The target was a DUF1040 family protein.

Target sequence: MYTDLTWKTLHRVINQTISDMLDEQQTLNVPSLRARLHDMAEKEDDELMVLCYWQASKILTRLPATVTATQLIEAARHAFRTPLDHDLL

Starting minibinder sequence: EEEEAVEAVEEIIEESGSPVLGAALVFGLAGALLMEEEGITESDKEMAKSLFQMSGDLAEAEENLSEEEQAKVYEEEIEEFDKAYEKWKKAQ

Predicted complex (target, then binder):
């Protein structure tokens, strides 16, 4: 299964894509990030990297296309633990 | 809307097979979206910086550390997230 290697590469790909878009002052949201990943997949010769770009795009479809930073921050806070329970396990 | 985002985050974490990498991805994306908002405040910039740092720390931990050490880093970064969130929320 490619899952573990793909996820490490996936994280690096998404971070690099985000960094590149910020440096280029390209509008960054879920749809534009996905569009960039699709373009990278079309230009990529390495079949494993093509799969990574498409898998990254697929994972981003879990998020509403219009998700805001506030919504994602609030969702992360809820998903990782309630604010009332900060204790370590 | 908010429920959709929560479900999405939970699914990302589950699909990653590594809650450390799942959290790293979520924090990094949240920081990036925050930096793209109009009229961002200094508090927003501080929050985004924290999110990027936590994302990088989690990714580095997943790459370099044992599962036991990764779990410790994960719990520490979630605690740091809670602190950063409370500071950021109070400034809103």
């Amino acid at each position: 299964m490619y899952t573990d290697l793909t996820w490490k590469t996936l994280h690096r790909v998404i971070n690099q894509t985000i960094s590149d878009m910020l440096d280029e002052q390209q509008t960054l949201n879920v749809p534009s990030l996905r569009a960039r990943l699709h373009d990278m997949a079309e230009k990529e010769d390495d079949e494993l990297m093509v799969l990574c770009y498409w898998q990254a795009s697929k994972i981003l479809t879990r998020l509403p296309a219009t998700v805001t930073a506030t919504q994602l921050i609030e969702a992360a806070r809820h998903a990782f633990r309630t604010p009332l329970d900060h204790d370590l396990l | 809307e908010e429920e959709e985002a929560v479900e999405a985050v939970e699914e990302i974490i589950e699909e990653s097979g590594s809650p450390v990498l799942g959290a790293a991805l979520v924090f990094g994306l949240a920081g990036a979206l925050l930096m793209e908002e109009e009229g961002i405040t200094e508090s927003d910039k501080e929050m985004a910086k924290s999110l990027f740092q936590m994302s990088g720390d989690l990714a580095e931990a997943e790459e370099n550390l044992s599962e036991e050490e990764q779990a410790k880093v994960y719990e520490e970064e979630i605690e740091e997230f809670d602190k950063a969130y409370e500071k950021w929320k109070k400034a809103q």

All structures and outcomes here were predicted by a model, and none was tested experimentally.

The first design introduced E36L into helix 2 of the starting binder, which served as the initial baseline. E36 lay against target L22 and L28 and hydrogen-bonded to the L28 backbone. Predicted binding showed a large loss relative to the baseline. The leucine touched target L28 and N29, but its side chain could not form a hydrogen bond, and losing that polar link to the target loop probably explained the drop.

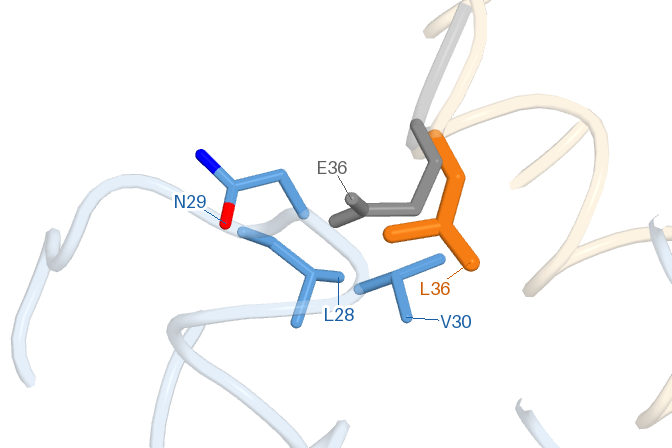
E36L near target L28, N29 and V30, with the old binder laid onto the new pose (old side chain gray, new one orange, target residues blue). Dashes in these pictures mark polar contacts in a single prediction; the description keeps to bonds found in a majority of the models.

E36S replaced the same glutamate, beside target L22 and L28, with a short polar residue. Set against the baseline, this variant was predicted to be a stronger binder. The serine kept both the contact with target L28 and the hydrogen bond to its backbone, while binder L25 reached target W7 and binder L29 shifted from target L72 to L60. A hydroxyl may have supplied the bond without putting a charge among leucines. E36S was carried into the baseline.

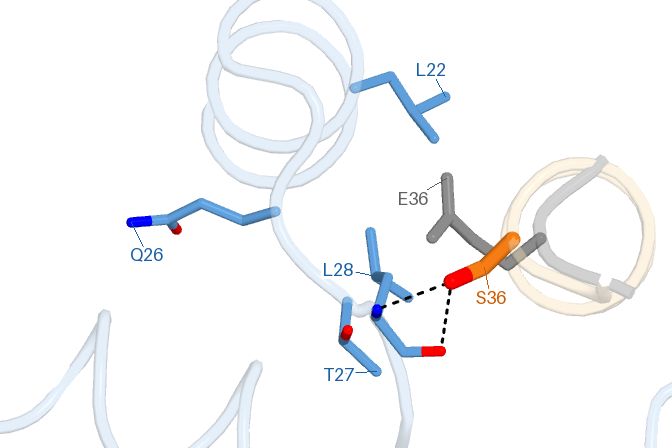
E36S with target L22, Q26, T27 and L28.

E4V/A32M changed a helix 1 glutamate that grazed target P64 and a helix 2 alanine that rested on target I18 and L28. The modelled result was a probable loss in affinity. V4 settled against target P64 and M32 added target N29, but helix 1 lost contacts with target L63, H78 and A79. The longer side chain at 32 may have shifted the binder, although the effects of the two mutations could not be separated.

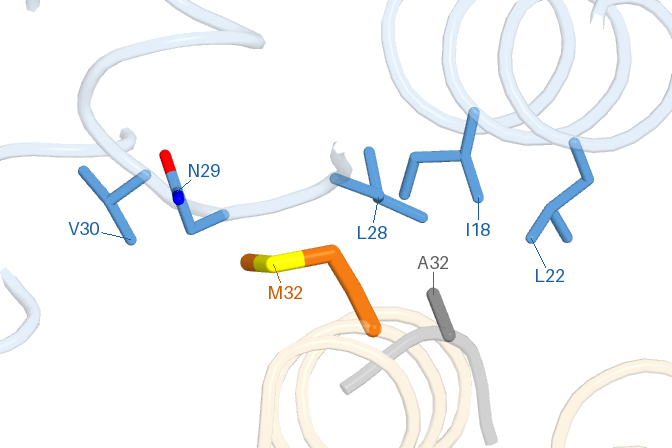
A32M with target I18, L22, L28, N29 and V30.

L29G removed a side chain in the middle of helix 2 that had touched target L60. With this mutation, the binder's predicted hold on the target loosened sharply. The model could not place the variant reliably, so there were no new contacts to interpret. Glycine probably left a hole in a hydrophobic part of the interface, and it may also have made the helix less stable.

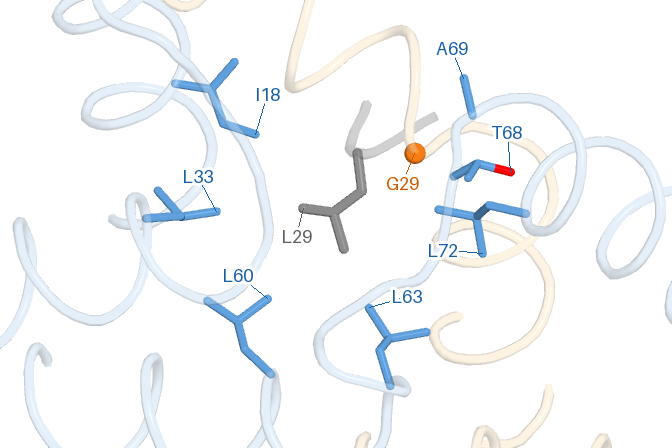
L29G laid onto the earlier design's pose, with target I18, L33, L60, L63 and L72.

In helix 4, Y85D replaced a tyrosine that lay across target I73, E74 and R77 and hydrogen-bonded to E74. The mutation was expected to leave the binder attached about as tightly as before. D85 formed a salt bridge with target R77, while those from binder D82 and E86 to R77, and from binder K89 to target E74, disappeared. The new pairing may have offset the losses, or this polar patch may have contributed little. The baseline kept Y85.

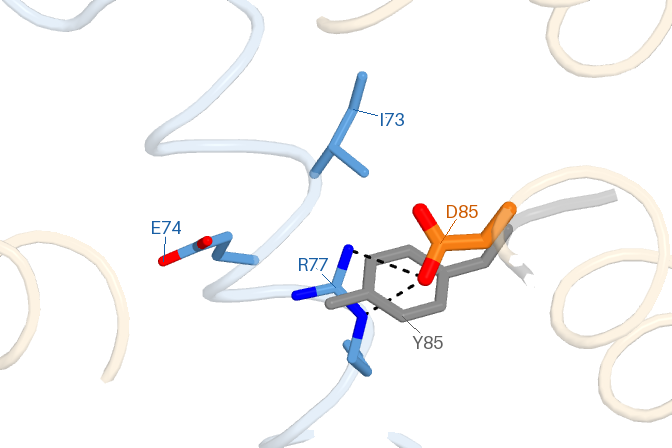
Y85D with target I73, E74 and R77.

L29R put a charged residue in place of the helix 2 leucine that contacted target L60. Following this mutation, the modelled complex was far less stable. The arginine only brushed target I59, R62 and L72, and helix 1 lost contacts with target L63, A75 and H78. A positive charge was probably costly in these largely nonpolar surroundings, especially with target R62 nearby.

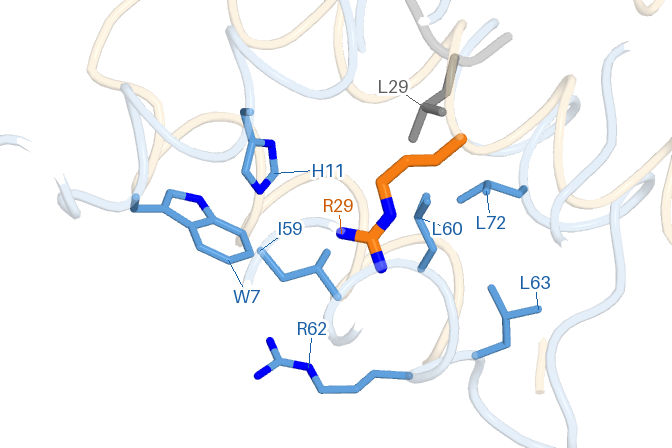
L29R with target I59, L60, R62, L63 and L72.

E2R reversed a charge at the start of helix 1, where the glutamate had no lasting contact with the target. Computed binding came out level with the baseline. The arginine found no steady partner either, which was the likely reason it made so little difference, and it was not retained.

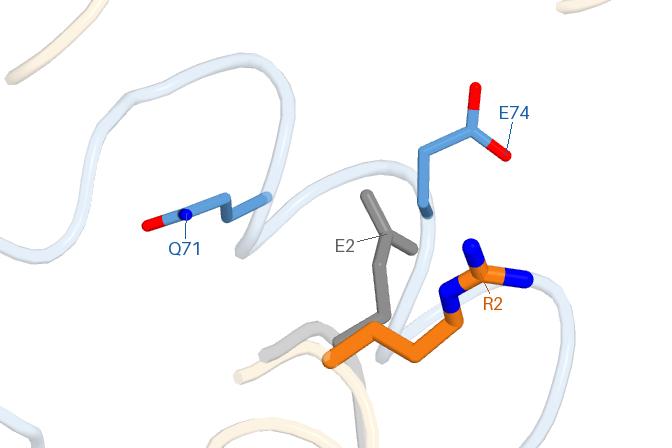
E2R with target Q71 and E74.

V26W/S36Y placed two aromatic residues on helix 2. V26 had touched target L72, and S36 had hydrogen-bonded to the backbone of target L28. Compared with the baseline, the variant was a much weaker binder in the prediction. W26 reached target L63, L72, A76 and F80 and bonded to the L72 backbone, whereas Y36 lay on target T27 and L28 without the serine's hydrogen bond. That missing bond echoed E36L, but crowding by the tryptophan could also have been responsible.

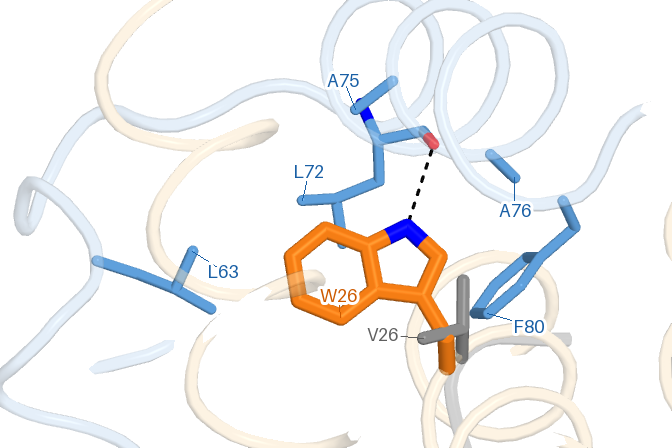
V26W with target L63, L72, A75, A76 and F80.

S16A took the hydroxyl off a helix 1 residue that sat against target W7. The prediction suggested no real difference in affinity. Alanine made the same contact with the tryptophan, so the hydroxyl apparently added little there. S16 stayed in the baseline.

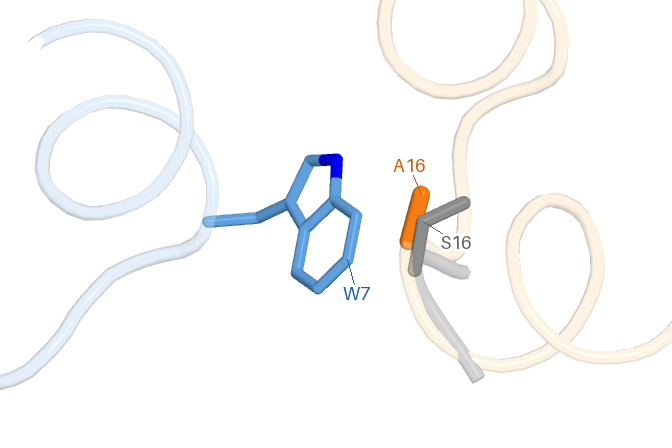
S16A beside target W7.

E1S/E2A neutralized the binder's first two side chains, neither of which had engaged the target consistently. With these mutations, the computed hold on the target tightened. S1 and A2 made only glancing contact with target Q71, too little to explain the gain. Removing negative charge near target E74 might have helped, although E2R had also removed an acid without benefit. Both mutations joined the baseline, with the credit unresolved between them.

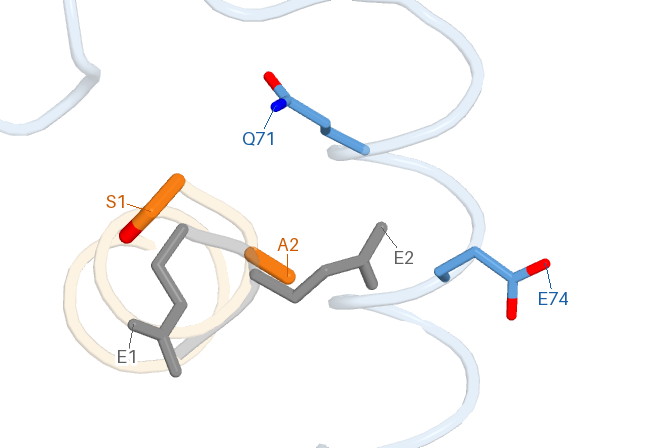
E1S/E2A with target Q71 and E74.

L29F exchanged the leucine next to target L60 for a larger, still hydrophobic ring. The mutation was predicted to leave the binder less tightly bound. F29 touched target I18, V30, L33, L63 and L72, but binder A32 lost target L28, binder L33 lost target N29, and binder E62 lost target K8. The ring probably made room for itself at its neighbors' expense. Taken with the glycine and arginine variants, this pointed to a site suited to a nonpolar side chain of about leucine's size.

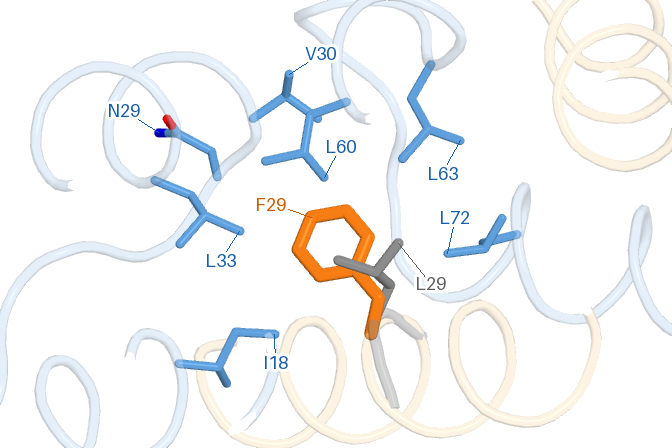
L29F with target I18, V30, L33, L60, L63 and L72.

One helical turn away, L25Y altered a leucine that contacted target W7, H11 and I14. After the change, the predicted stability of the complex fell steeply. The tyrosine kept target I14 and reached I59 but gave up W7 and H11, and binder L21 also came away from target W7. The long, polar-tipped ring probably fitted poorly where a compact aliphatic side chain had sat.

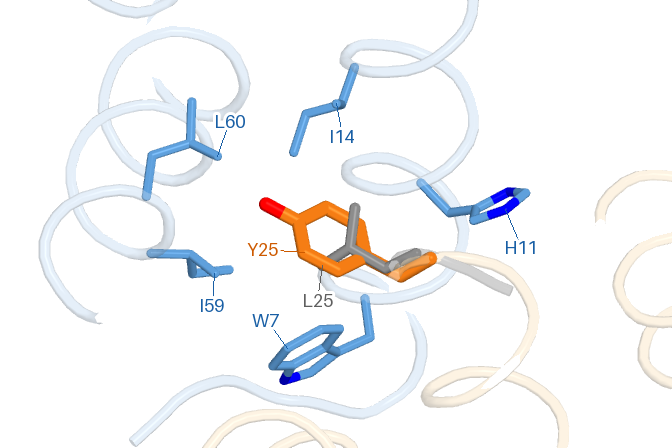
L25Y with target W7, H11, I14, I59 and L60.

A32I enlarged the helix 2 alanine that faced target I18 and L28. For modelled binding, the result was a large loss against the baseline. The isoleucine contacted target I18, N29, V30 and L33 but no longer L28. The binder's N-terminal end gained hydrogen bonds to target T66 and Q71, while binder V6 lost target H78 and binder A8 lost target R62 and L63. A branched side chain seemed too bulky for this close approach and may have levered the binder out of position.

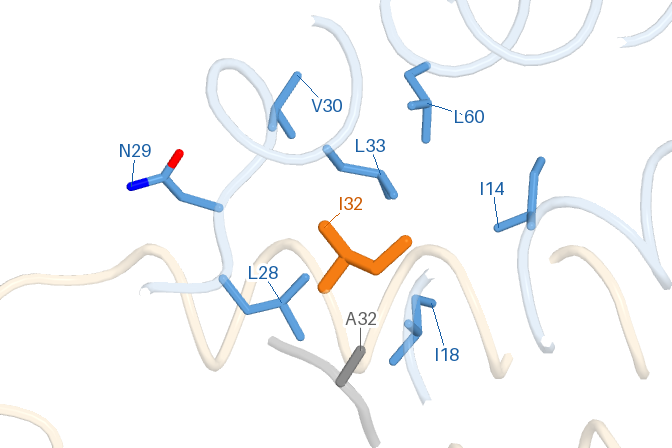
A32I with target I18, L28, N29, V30 and L33.

A32G removed the methyl group with which the same alanine met target I18 and L28. Set beside the baseline, this variant was computed to bind more strongly. The glycine itself only skimmed target I18, L22 and L28, but binder M35 now reached target L22 and binder S55 gained a hydrogen bond to target N15. Having no side chain at 32 probably let the surrounding surfaces settle closer, enough to outweigh glycine's usual cost in a helix. A32G became part of the baseline.

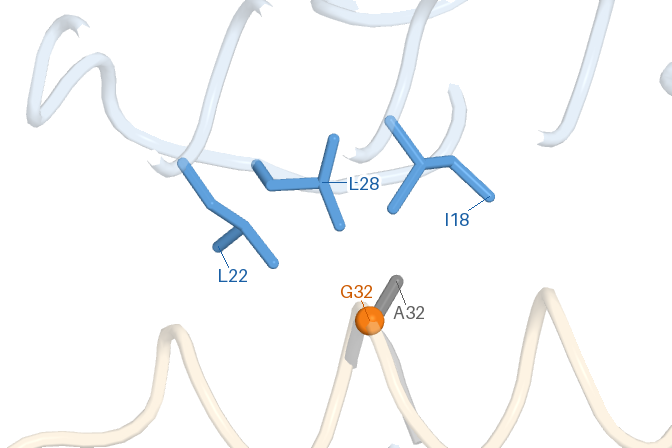
A32G with target I18, L22 and L28.

In helix 3, E62A shortened a glutamate that by then made only slight contact with target K8. Predicted affinity was essentially unchanged. A62 hydrogen-bonded to target K8 through its backbone, while binder V9 gained target F80 and binder L29 gained target L63. The acidic side chain appeared dispensable, but the mutation offered no advantage and was not kept.

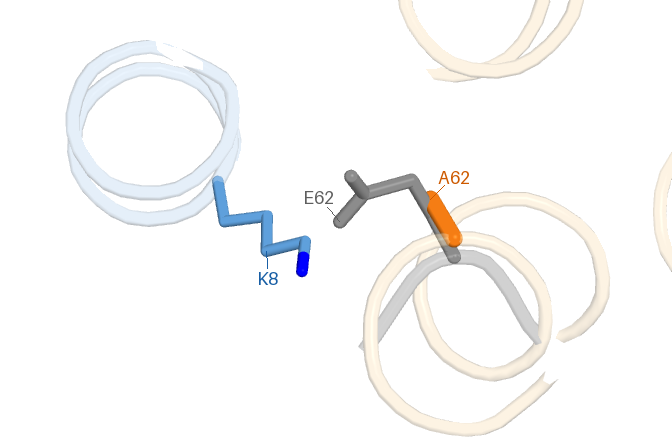
E62A beside target K8.

L33H/E63I changed a helix 2 leucine nestled among target L28, N29 and A69, along with a helix 3 glutamate that scarcely reached target R12. With this pair, the binder's modelled grip slackened greatly. H33 touched target A69 and L72 but left the L28 and N29 loop, and I63 merely grazed target K8. Binder V26 also lost target L72, and binder F81 lost target I73. A polar ring at the well-packed position 33 was a plausible cause, though neither mutation was tried alone.

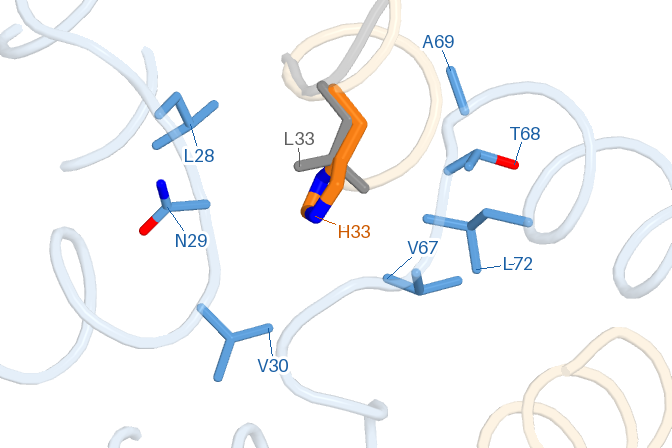
L33H with target L28, N29, A69 and L72.

E86R reversed the charge of a helix 4 residue that formed a salt bridge with target R77. The binder was expected to hold the target about as tightly as the baseline did. The salt bridge gave way to two positive charges close together, so the contacts did not account for this tolerance. Water may have screened the repulsion, and Y85D had likewise suggested a forgiving patch. E86 was retained.

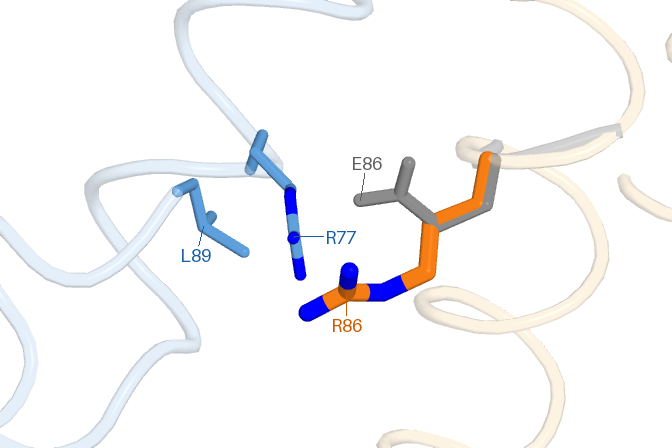
E86R with target R77 and L89.

G32A/A59E restored the methyl group at a glycine lightly touching target I18, L22 and L28, and lengthened a helix 3 alanine at the fringe of target H11. Following these mutations, the computed complex was less stable. A32 met target L28 and E59 met target H11, but binder M35 lost target L22 and binder S55 lost its hydrogen bond to target H11. The decline agreed with the earlier preference for glycine at 32, although A59E may have contributed.

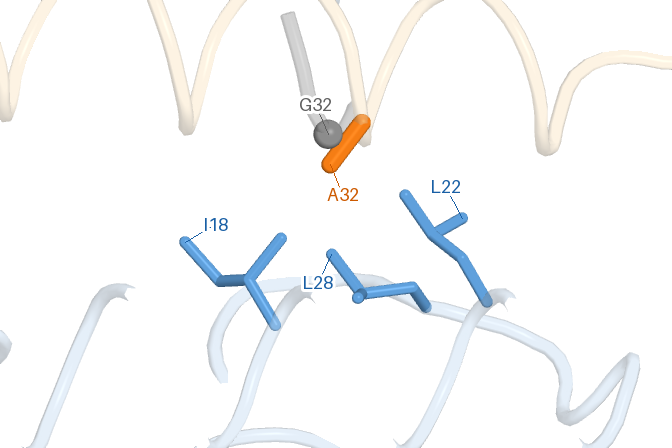
G32A with target I18, L22 and L28.

L25I swapped the leucine lying against target W7 and I14 for its isomer. Predicted binding was on a par with the baseline. I25 touched target W7 and H11, while binder L29 took up target I14 and binder F52 reached target I18. Unlike tyrosine, an aliphatic residue of the same size could apparently be accommodated by small adjustments. The baseline kept L25.

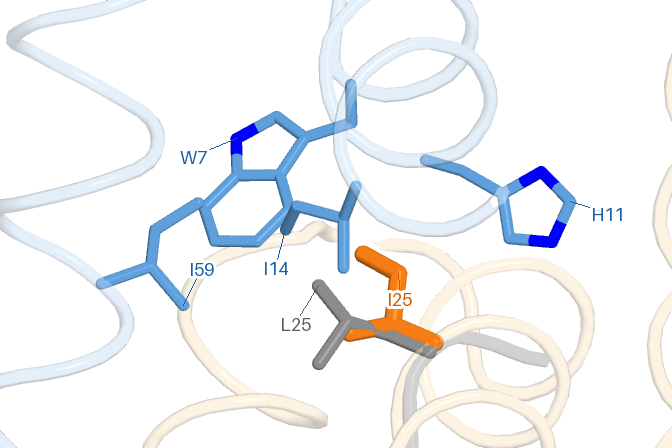
L25I with target W7, H11, I14 and I59.

The best design overall carried E1S/E2A/A32G/E36S. It was predicted to bind far better than the starting binder, and its interface was modelled with confidence.

Final sequence: SAEEAVEAVEEIIEESGSPVLGAALVFGLAGGLLMSEEGITESDKEMAKSLFQMSGDLAEAEENLSEEEQAKVYEEEIEEFDKAYEKWKKAQ

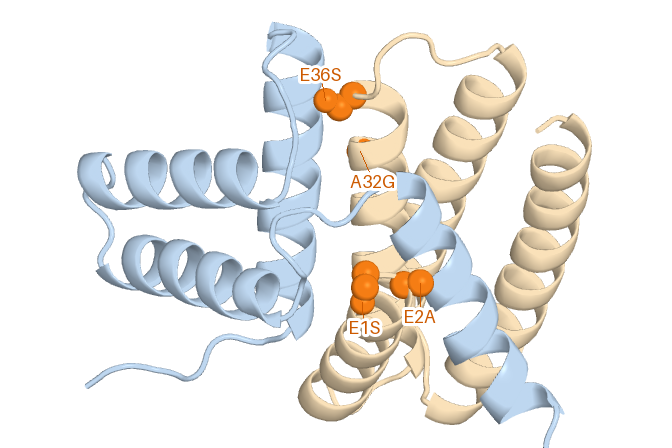
The whole final complex, with the target pale blue, the binder pale orange and the side chains that differ from the start as orange spheres.

The predictions favored a binder whose helix 2 presented closely fitted aliphatic side chains to the target. Position 25 accepted leucine or isoleucine against target W7, and position 29 did best with leucine, which finally lay against target I18 and L72. Binder L33 spanned target L28, N29 and A69. Beside these, the preferred residues were small: glycine at 32, near target I18, and serine at 36, hydrogen-bonded to the backbone of target L28.

Around that core, binder V6, A8, V9, I12 and I13 covered target L63, A75, A79 and F80, and binder E11 and E15 paired with target R62. Binder M47, L51, F81 and W88 gathered around target I73, while binder S55 bonded to target H11 and N15. These positions were never varied, so their importance was inferred from the structure alone. Small neutral residues at positions 1 and 2 were favored as a pair, whereas the mutations tried at 16, 62, 85 and 86 made little difference.

The predictions argued against aromatic rings at 25 and 29, a positive charge or glycine at 29, added bulk at 32, and side chains at 36 that gave up the backbone hydrogen bond. Tryptophan at 26 and histidine at 33 were suspect too, though each was seen only alongside another mutation. On this target, a side chain that let its neighbors fit generally fared better than a larger one that touched more by itself.